Fitting an antibody to a mixed hydrophobic and charged surface

The chemical problem at this site was one of mixed company: greasy side chains lay among lysines, carboxylates and exposed backbone groups. A binder had to cover the former without stranding the latter away from water and without partners. The target was a bacterial DDE-type integrase/transposase/recombinase, possibly a single domain of it, and the binder was an antibody Fv. All structures and outcomes came from computation, not from experimental measurement.

Target sequence: QNLLNQKFNPDKPNQVWSTDFTYISIGYKKYVYLCAILDLYSRKCIAWKLSHHMDAKLACDTLELALNKRKIEETLLFHSDQGSQFKARELRKIIDDNTIMHSFSKPGYPYE

Starting antibody: VH: QVQLVQSGAEVKKPGSSVKVSCKASGGTFSGRYVSWVRQAPGQGLEWMGGILSFFDVINYAQKFQGRVTITADESSAYMELSSLRSEDTAVYYCATDLPFRWPLGLFYWGQGTLVTVSS VL: DIQMTQSPSTLSASVGDRVTITCRASQNIKKLLAWYQQKPGKAPNLLIYKASTLHTGVPSRFSGSGSGTEFTLTISSLQPDDLATYYCQQGRKLITFGQGTKVEVK

The two are predicted to dock like this:
């Protein structure tokens, strides 16, 4: 993950965005899912959202938030894992309606 | 400045396949979108497909879907066209963009490879 | 599937003339348009990208304009070296070239 971030350093913002889901504790035995999008130029989080559901809606809402915060003047590479939320038709529509290439990481092995 | 050098001209029979190579020197294909563009005699430019190797992004023009295979590593790109017909007689170019600014334009072009398909 | 239509297909002009070539996209491509020059027997050369940005080393008599669906390439004073075929190319959704405009000198 971070190998991609370290090896490829774009020279301006909004060339490559990376995204992933994570779990966050919000109290005793309570968790939510976080979707975050980072700009590889700055290594800073552009947008994030929380949900009780790790689903396509969360990914879509987060991507829309990022697209509303940034002007995309050239084709943007959006890099994600191969989770089903990133392969959903809803997300593909957002990608197709904008100037975005969608790149997927290679499938993980169980013991990564 | 990257320079692109392509493999030599080929003469092929209908029904066979051809694989054209493109080698980068003075740079690499890392972070660059590499395109294949062909031009039949007296005709215009026709984009066939392209690849962003490190990110495993591969795109094909619909016309060539199913007949073209594009691959690449850091220093070389390849285009293979199968089930050749006489209409595939053309000069085949590789061309590439600037790193991380695709598809901004095709900044560097190979010299072209003539593929002739005839009996 | 974004189609690019160039006009005219062939253009004859005298040295010193102002030459204008137009390119129309079937869909909004913002400013993601490039222009190429190709001389017989040679690979194309990039002239302009992002509709109006002149590529390094290209003579200043070349200029580009437009946004959305209509774009122009202008040669302010045609030179003999400009005898070539010119192509536009969209980069909004994959890559599509226009059919080309052959510029001939009278």
């Amino acid at each position: 993950q971070n190998l991609l971030n370290q090896k490829f350093n774009p020279d301006k913002p909004n060339q490559v965005w990376s995204t992933d889901f994570t779990y966050i504790s919000i109290g005793y035995k309570k968790y939510v899912y976080l979707c975050a999008i980072l700009d590889l130029y700055s290594r800073k989080c552009i947008a994030w959202k929380l949900s009780h559901h790790m689903d396509a809606k969360l990914a879509c809402d987060t991507l829309e938030l990022a697209l509303n915060k940034r002007k995309i003047e050239e084709t943007l590479l959006f890099h994600s894992d191969q989770g089903s939320q990133f392969k959903a038709r809803e997300l593909r529509k957002i990608i197709d309606d904008n100037t975005i290439m969608h790149s997927f990481s290679k499938p993980g092995y169980p013991y990564e | 400045q990257v320079q692109l050098v392509q493999s030599g001209a080929e003469v092929k029979k209908p029904g066979s396949s051809v694989k054209v190579s493109c080698k980068a020197s003075g740079g690499t294909f890392s972070g660059r979108y590499v395109s294949w563009v062909r031009q039949a005699p007296g005709q215009g430019l026709e984009w066939m497909g392209g690849i962003l190797s490190f990110f495993d992004v591969i795109n094909y023009a619909q016309k060539f879907q199913g007949r073209v295979t594009i691959t690449a590593d850091e220093s070389s790109a390849y285009m293979e066209l199968s089930s050749l017909r006489s209409e595939d007689t053309a000069v085949y170019y590789c061309a590439t963009d600037l790193p991380f600014r695709w598809p901004l334009g095709l900044f560097y072009w190979g010299q072209g490879t003539l593929v002739t398909v005839s009996s | 599937d974004i189609q690019m239509t160039q006009s005219p297909s062939t253009l004859s002009a005298s040295v010193g003339d102002r030459v204008t070539i137009t390119c129309r996209a079937s869909q909004n491509i913002k400013k993601l348009l490039a222009w190429y020059q190709q001389k017989p027997g040679k690979a194309p050369n990039l002239l302009i990208y992002k509709a109006s940005t002149l590529h390094t080393g290209v003579p200043s008599r070349f200029s580009g304009s437009g946004s959305g669906t209509e774009f122009t390439l202008t040669i302010s004073s045609l030179q003999p070296d400009d005898l070539a075929t010119y192509y536009c190319q969209q980069g909004r959704k994959l890559i599509t070239f226009g059919q080309g405009t052959k510029v001939e000198v009278k």

H: and L: mark the heavy and light chains, and residues without a prefix belong to the target. Numbering runs sequentially along each chain and follows no antibody scheme. Each mutant was made from, and compared with, the parent sequence, meaning the best design up to that point.

1. The first mutant was H:S30T/H:G31N/H:F55W. In CDR-H1, H:Ser30 and H:Gly31 only grazed Phe8, while H:Phe55 in CDR-H2 lay against Leu4, Leu77 and Ser103, its backbone hydrogen-bonded to the last. Predicted affinity increased, and this became the parent sequence. H:Thr30 met Lys7, and H:Asn31 bonded to that residue's backbone. H:Trp55 kept the Ser103 bond and covered Phe8, Val16, Leu77, His79 and Ser103. The broader ring plausibly buried more hydrophobic surface, although the three edits shared the credit.

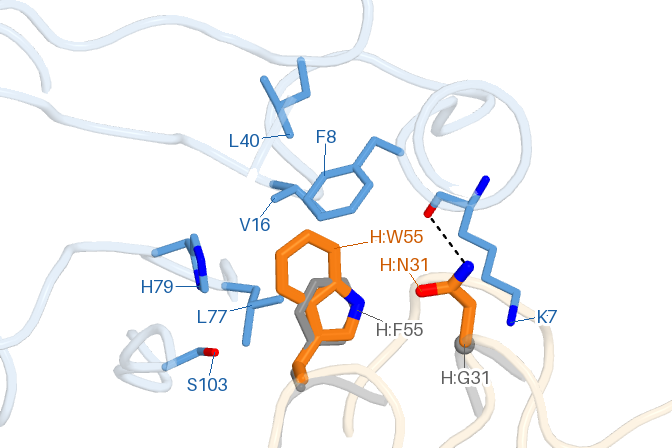
H:F55W and H:G31N near Lys7, Phe8, Val16, Leu77 and His79, with old side chains gray, new ones orange and target residues blue. Only one of the repeated predictions is pictured each time, with dashes for its possible hydrogen bonds; a bond that most other predictions lack is treated as absent in the text.

2. Next came H:D56N/H:W102F. H:Asp56 rested on Lys106, and H:Trp102 in CDR-H3 touched Thr75 and Met101, with a backbone hydrogen bond to Thr75. The mutant was superior by the score, so both edits were carried forward. H:Asn56 added a bond to the Phe104 backbone. H:Phe102 kept the old contacts and also reached Val16 and Leu77. A compact, nonpolar ring may have suited that patch, but neither edit was isolated.

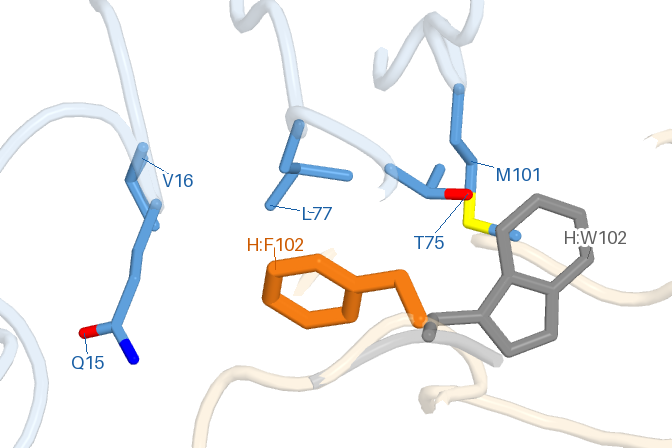
H:W102F beside Val16, Thr75, Leu77 and Met101.

3. H:F54Y added a hydroxyl to a CDR-H2 ring that lay against Lys7 and Phe8. Predicted affinity was essentially unchanged, and the parent sequence stayed. Tyrosine had the same neighbours, though Lys7 lost its contact with H:Thr30 and its salt bridge to framework residue H:Glu74. The hydroxyl apparently found nothing useful to do.

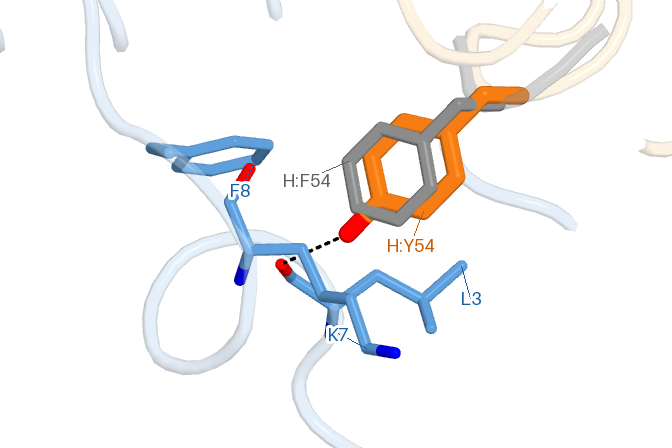
H:F54Y with Leu3, Lys7 and Phe8.

4. In H:L52I/H:F102Y/L:G91K, the outgoing H:Leu52 touched Leu77, H:Phe102 sat among Val16, Thr75, Leu77 and Met101, and L:Gly91 brushed Thr75. Predicted affinity decreased sharply. H:Tyr102 retained only Leu77 and lost the backbone bond to Thr75, while the other new residues hardly reached the target. A hydroxyl may have been unwelcome in this greasy spot, or a neighbouring edit may have displaced the loop.

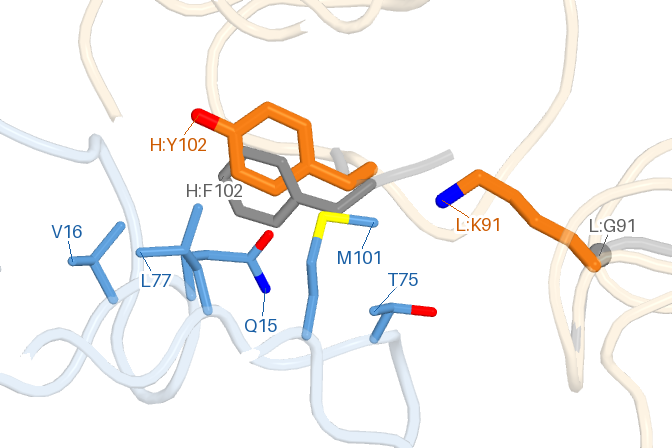
H:F102Y and L:G91K around Val16, Thr75, Leu77 and Met101.

5. H:P103L replaced a CDR-H3 proline that by then had no lasting hold on the target. This mutant proved superior by the score and became the parent sequence. The leucine reached Met101, and L:Arg92 gained a bond to the Asn98 backbone. The single edit accounted for the gain, probably through hydrophobic contact with methionine, perhaps also by freeing the loop from proline's constraint.

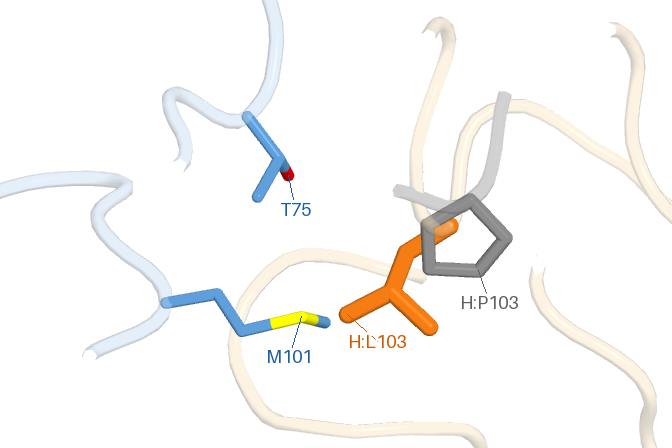
H:P103L near Thr75 and Met101.

6. H:N56W/H:F100N/H:L104R altered two loops. H:Asn56 had engaged Phe104 and Lys106, H:Phe100 had spanned Asn9, Pro10, Gln15 and Val16, and H:Leu104 had leaned on Glu74. The result was far inferior by the score. H:Trp56 lay along Ser105 and Lys106, and H:Arg104 met Met101 without pairing with Glu74. H:Asn100 touched Phe8 and made a backbone bond to Gln15, likely a poor exchange for the ring's coverage. CDR-H1 also lost its hold on Lys7.

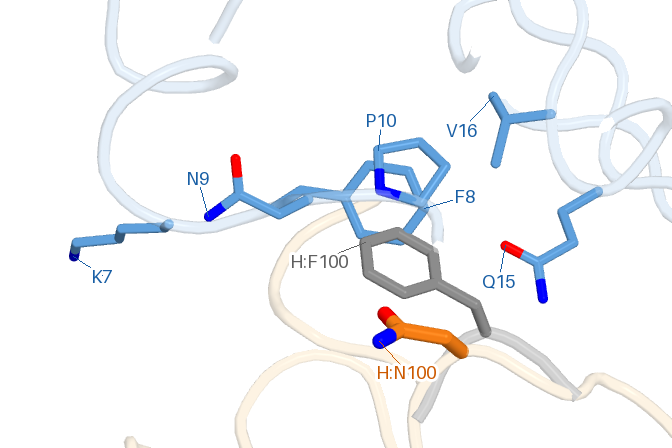
H:F100N among Phe8, Asn9, Pro10, Gln15 and Val16.

7. With H:W55F/H:N56D/L:L32F, the residues at stake were H:Trp55 on its hydrophobic patch, H:Asn56 at Phe104 and Lys106, and L:Leu32 on Thr99. A large decrease in predicted affinity followed. H:Phe55 still reached the patch, H:Asp56 formed a salt bridge with Lys106, and L:Phe32 added Glu74. However, the hydrogen bonds to Ser103 and Phe104 were gone, suggesting a less well seated CDR-H2 for which an exposed ion pair could not compensate.

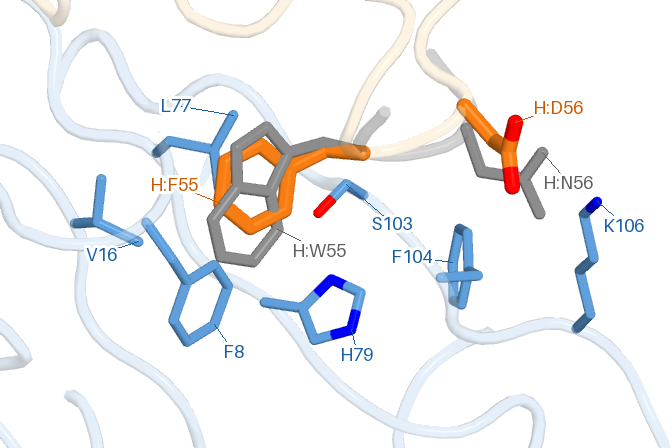
H:W55F and H:N56D with Phe8, Leu77, Ser103, Phe104 and Lys106.

8. H:N56D/H:R101P changed the asparagine bonded to Phe104 and a CDR-H3 arginine that paired with Glu74 despite the like charge of nearby Lys12. Predicted affinity fell steeply. H:Asp56 merely touched Lys106, H:Pro101 touched Glu74 with no charge to offer, and H:Phe102 slipped off Val16 and Thr75. Proline may have both removed a salt bridge and distorted the loop, though aspartate could have contributed.

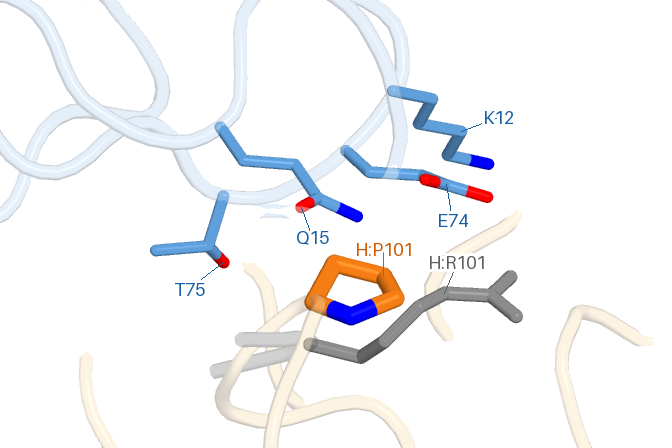
H:R101P near Lys12, Gln15, Glu74 and Thr75.

9. The mutant H:T30Y/H:F100I/L:R92Y replaced the threonine on Lys7, the ring spanning Asn9 to Val16, and a CDR-L3 arginine that touched Thr99 and bonded to the backbones of Asp96, Asp97 and Asn98. By the score it was markedly inferior. H:Tyr30 gained a bond to the Lys7 backbone, but L:Tyr92 kept only Thr99, and H:Ile100 reached just Phe8 and Gln15. Hydrophobicity alone perhaps could not replace a flat ring, although the lost hydrogen bonds offered another explanation.

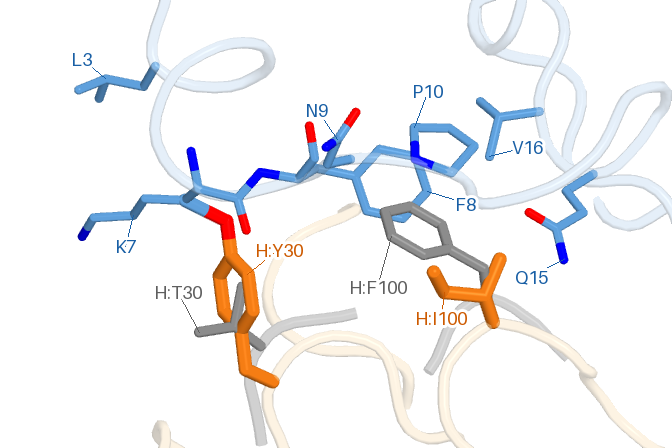
H:F100I and H:T30Y with Lys7, Phe8, Pro10, Gln15 and Val16.

10. L:H55Q concerned a CDR-L2 histidine with no persistent target contact. Predicted affinity held level, and the edit was not adopted. Glutamine likewise stayed clear of the target. The H:Asn56 bond to Phe104 and the H:Phe102 contact with Val16 both vanished, a reminder that individual modelled contacts could come and go at little cost.

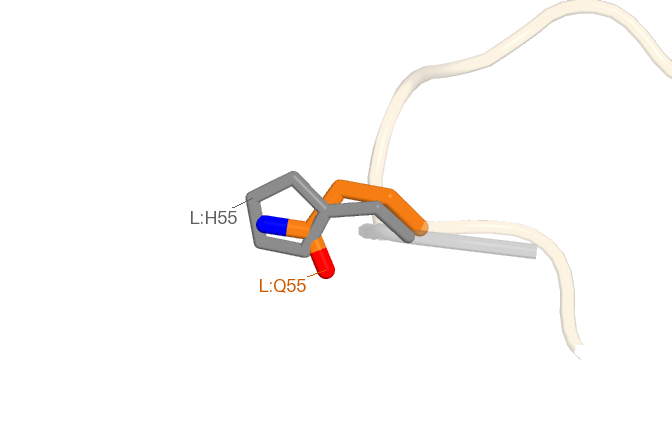
L:H55Q, with no target residue close enough to be drawn.

11. H:F100V/H:R101Q exchanged the ring over Asn9, Pro10, Gln15 and Val16 together with the arginine paired to Glu74. Here predicted affinity decreased greatly. H:Val100 touched Phe8, Pro10 and Gln15, while H:Gln101 only skimmed Asp11 and Gln15. Less buried surface and a missing salt bridge were both plausible causes.

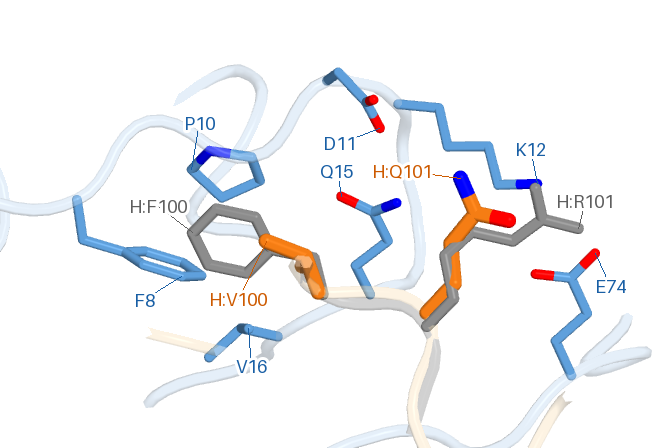
H:F100V and H:R101Q near Phe8, Pro10, Gln15, Val16 and Glu74.

12. H:F100N/H:L103I/L:G91S involved that same ring, the leucine on Met101 and the glycine at the edge of Thr75. The mutant scored far below the parent sequence. H:Ile103 and L:Ser91 preserved their predecessors' contacts, whereas H:Asn100 traded the ring's packing for hydrogen bonds to Asn9 and Gln15. That made H:Phe100 the likeliest loss, since new hydrogen bonds largely replace ones already made with water.

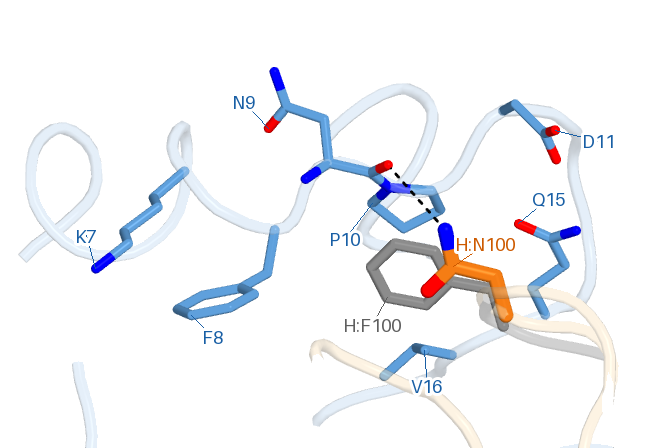
H:F100N with Asn9, Pro10, Gln15 and Val16.

13. H:R101V/H:F102W/H:L103H rewrote three consecutive residues: the partner of Glu74, the ring beside Thr75 and Leu77, and the leucine on Met101. Predicted affinity decreased. H:Trp102 reproduced all the phenylalanine's contacts and H:His103 still met Met101, but H:Val101 only brushed Gln15. The absent salt bridge was the most visible defect, and histidine may also have been too polar a partner for methionine.

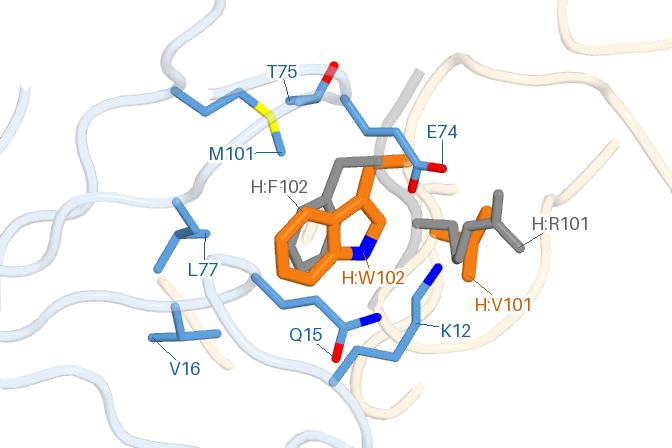
H:F102W and H:R101V near Val16, Glu74, Thr75, Leu77 and Met101.

14. Before H:W55Y/L:L32K/L:K50H, H:Trp55 covered Phe8, Val16, Leu77 and His79, L:Leu32 touched Thr99, and L:Lys50 formed a salt bridge with Glu74. The mutant was much inferior by the score. H:Tyr55 held only Leu77 and Ser103, L:Lys32 remained on Thr99, and L:His50 bonded to the Glu73 backbone instead. Reduced hydrophobic coverage and the lost ion pair could each have mattered.

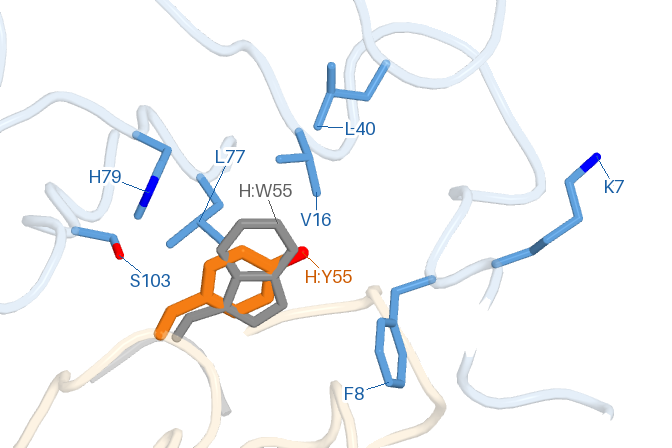
H:W55Y among Phe8, Val16, Leu77, His79 and Ser103.

15. H:N31E/H:L52W replaced the asparagine bonded to the Lys7 backbone and the leucine on Leu77. Predicted affinity went down. H:Glu31 lost the bond and made no salt bridge with Lys7. H:Trp52 reached Phe8 as well as Leu77, but H:Phe100 and H:Phe102 both left Val16, and H:Tyr33 left Met101. The extra bulk may have crowded its neighbours.

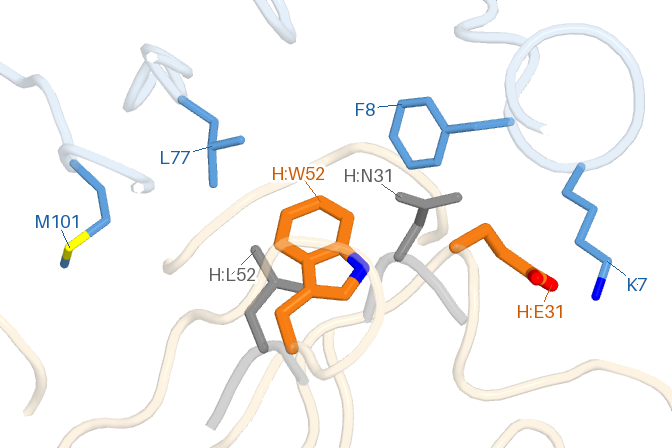
H:L52W and H:N31E with Lys7, Phe8, Leu77 and Met101.

16. H:T30W/H:N31Y/H:V57L enlarged the two CDR-H1 residues at Lys7 and a valine lying against Met101 and Ser103. The score placed it below the parent sequence. H:Trp30 found no stable partner, although H:Tyr31 engaged Lys7 and Phe8. H:Leu57 kept only Met101, and the CDR-H2 bonds to Ser103 and Phe104 disappeared. Larger side chains had possibly nudged that loop off the target's strand.

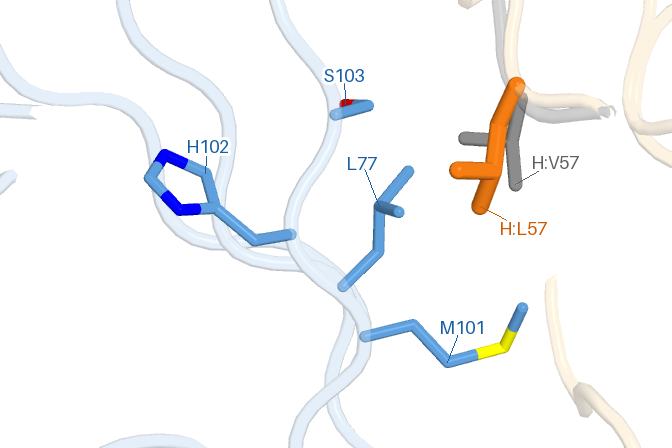
H:V57L beside Leu77, Met101, His102 and Ser103.

17. H:R101K/L:R92H changed two arginines, one paired with Glu74 and the other bonded to the backbone from Asp96 to Asn98. The mutant was on a par with the parent sequence, which was retained. H:Lys101 preserved the salt bridge, and L:His92 settled for contact and a hydrogen bond with Thr99. Positive charge thus seemed sufficient at H:101, and the L:Arg92 network looked replaceable.

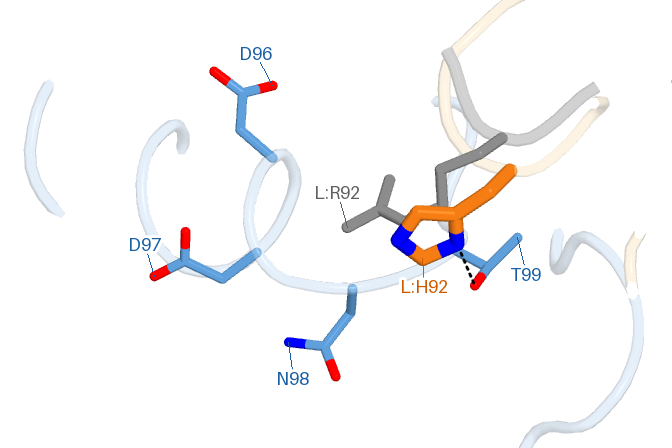
L:R92H near Asp96, Asp97, Asn98 and Thr99.

18. H:N56G removed the side chain that touched Lys106 and bonded to the Phe104 backbone. Predicted affinity scarcely moved, and the parent sequence stood. Glycine made no sustained contact, so the asparagine's interactions were probably worth little. The gain in mutant 2 may therefore have come from H:Phe102 or from removing aspartate's charge.

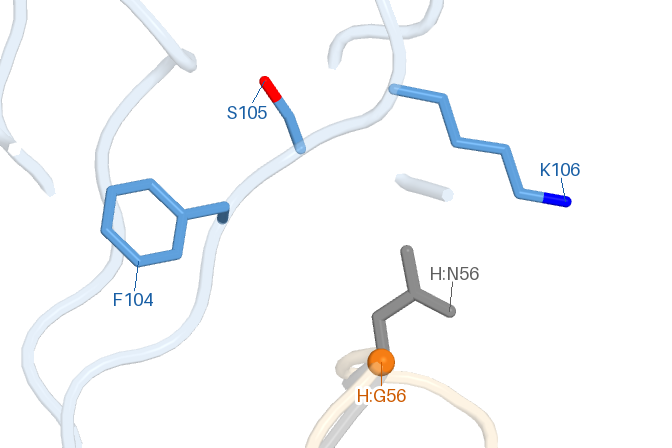
H:N56G with Phe104, Ser105 and Lys106.

The best design overall was mutant 5, carrying H:S30T/H:G31N/H:F55W/H:D56N/H:W102F/H:P103L. It was far superior to the starting antibody by the score, and its interface was modelled with confidence.

Final antibody: VH: QVQLVQSGAEVKKPGSSVKVSCKASGGTFTNRYVSWVRQAPGQGLEWMGGILSFWNVINYAQKFQGRVTITADESSAYMELSSLRSEDTAVYYCATDLPFRFLLGLFYWGQGTLVTVSS VL: DIQMTQSPSTLSASVGDRVTITCRASQNIKKLLAWYQQKPGKAPNLLIYKASTLHTGVPSRFSGSGSGTEFTLTISSLQPDDLATYYCQQGRKLITFGQGTKVEVK

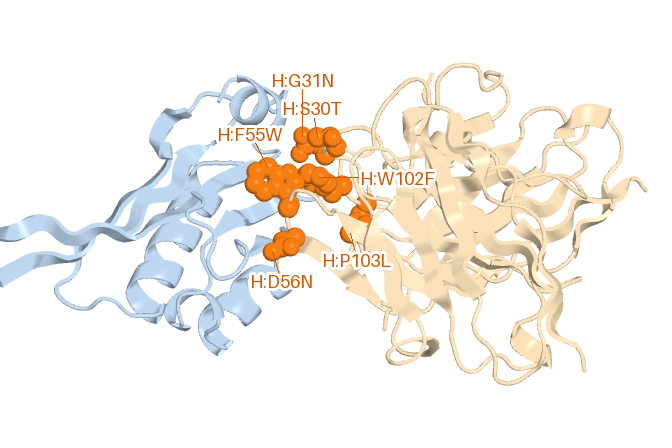
The final complex, with the target pale blue, the binder pale orange and side chains that differ from the start as orange spheres.

What the predictions favored was a hydrophobic centre built by the heavy chain: tryptophan at H:55 over Phe8, Val16, Leu77 and His79, phenylalanine at H:100 along Asn9, Pro10, Gln15 and Val16, phenylalanine at H:102 between Val16, Thr75, Leu77 and Met101, and leucine at H:103 on Met101. Around it they favored positive charges at H:101 and L:50 facing Glu74, modest polar residues at H:30 and H:31 beside Lys7, and backbone hydrogen bonds to Ser103 and Thr75. There was some latitude at H:54, H:56, L:55 and L:92.

The predictions argued against smaller nonaromatic residues at H:100, smaller rings at H:55, tyrosine at H:102, loss of either partner of Glu74, and added bulk at H:52 or H:57. Those warnings came from mutants with several edits, so they remained inferences, and only the benefit of H:Leu103 was shown by a single edit.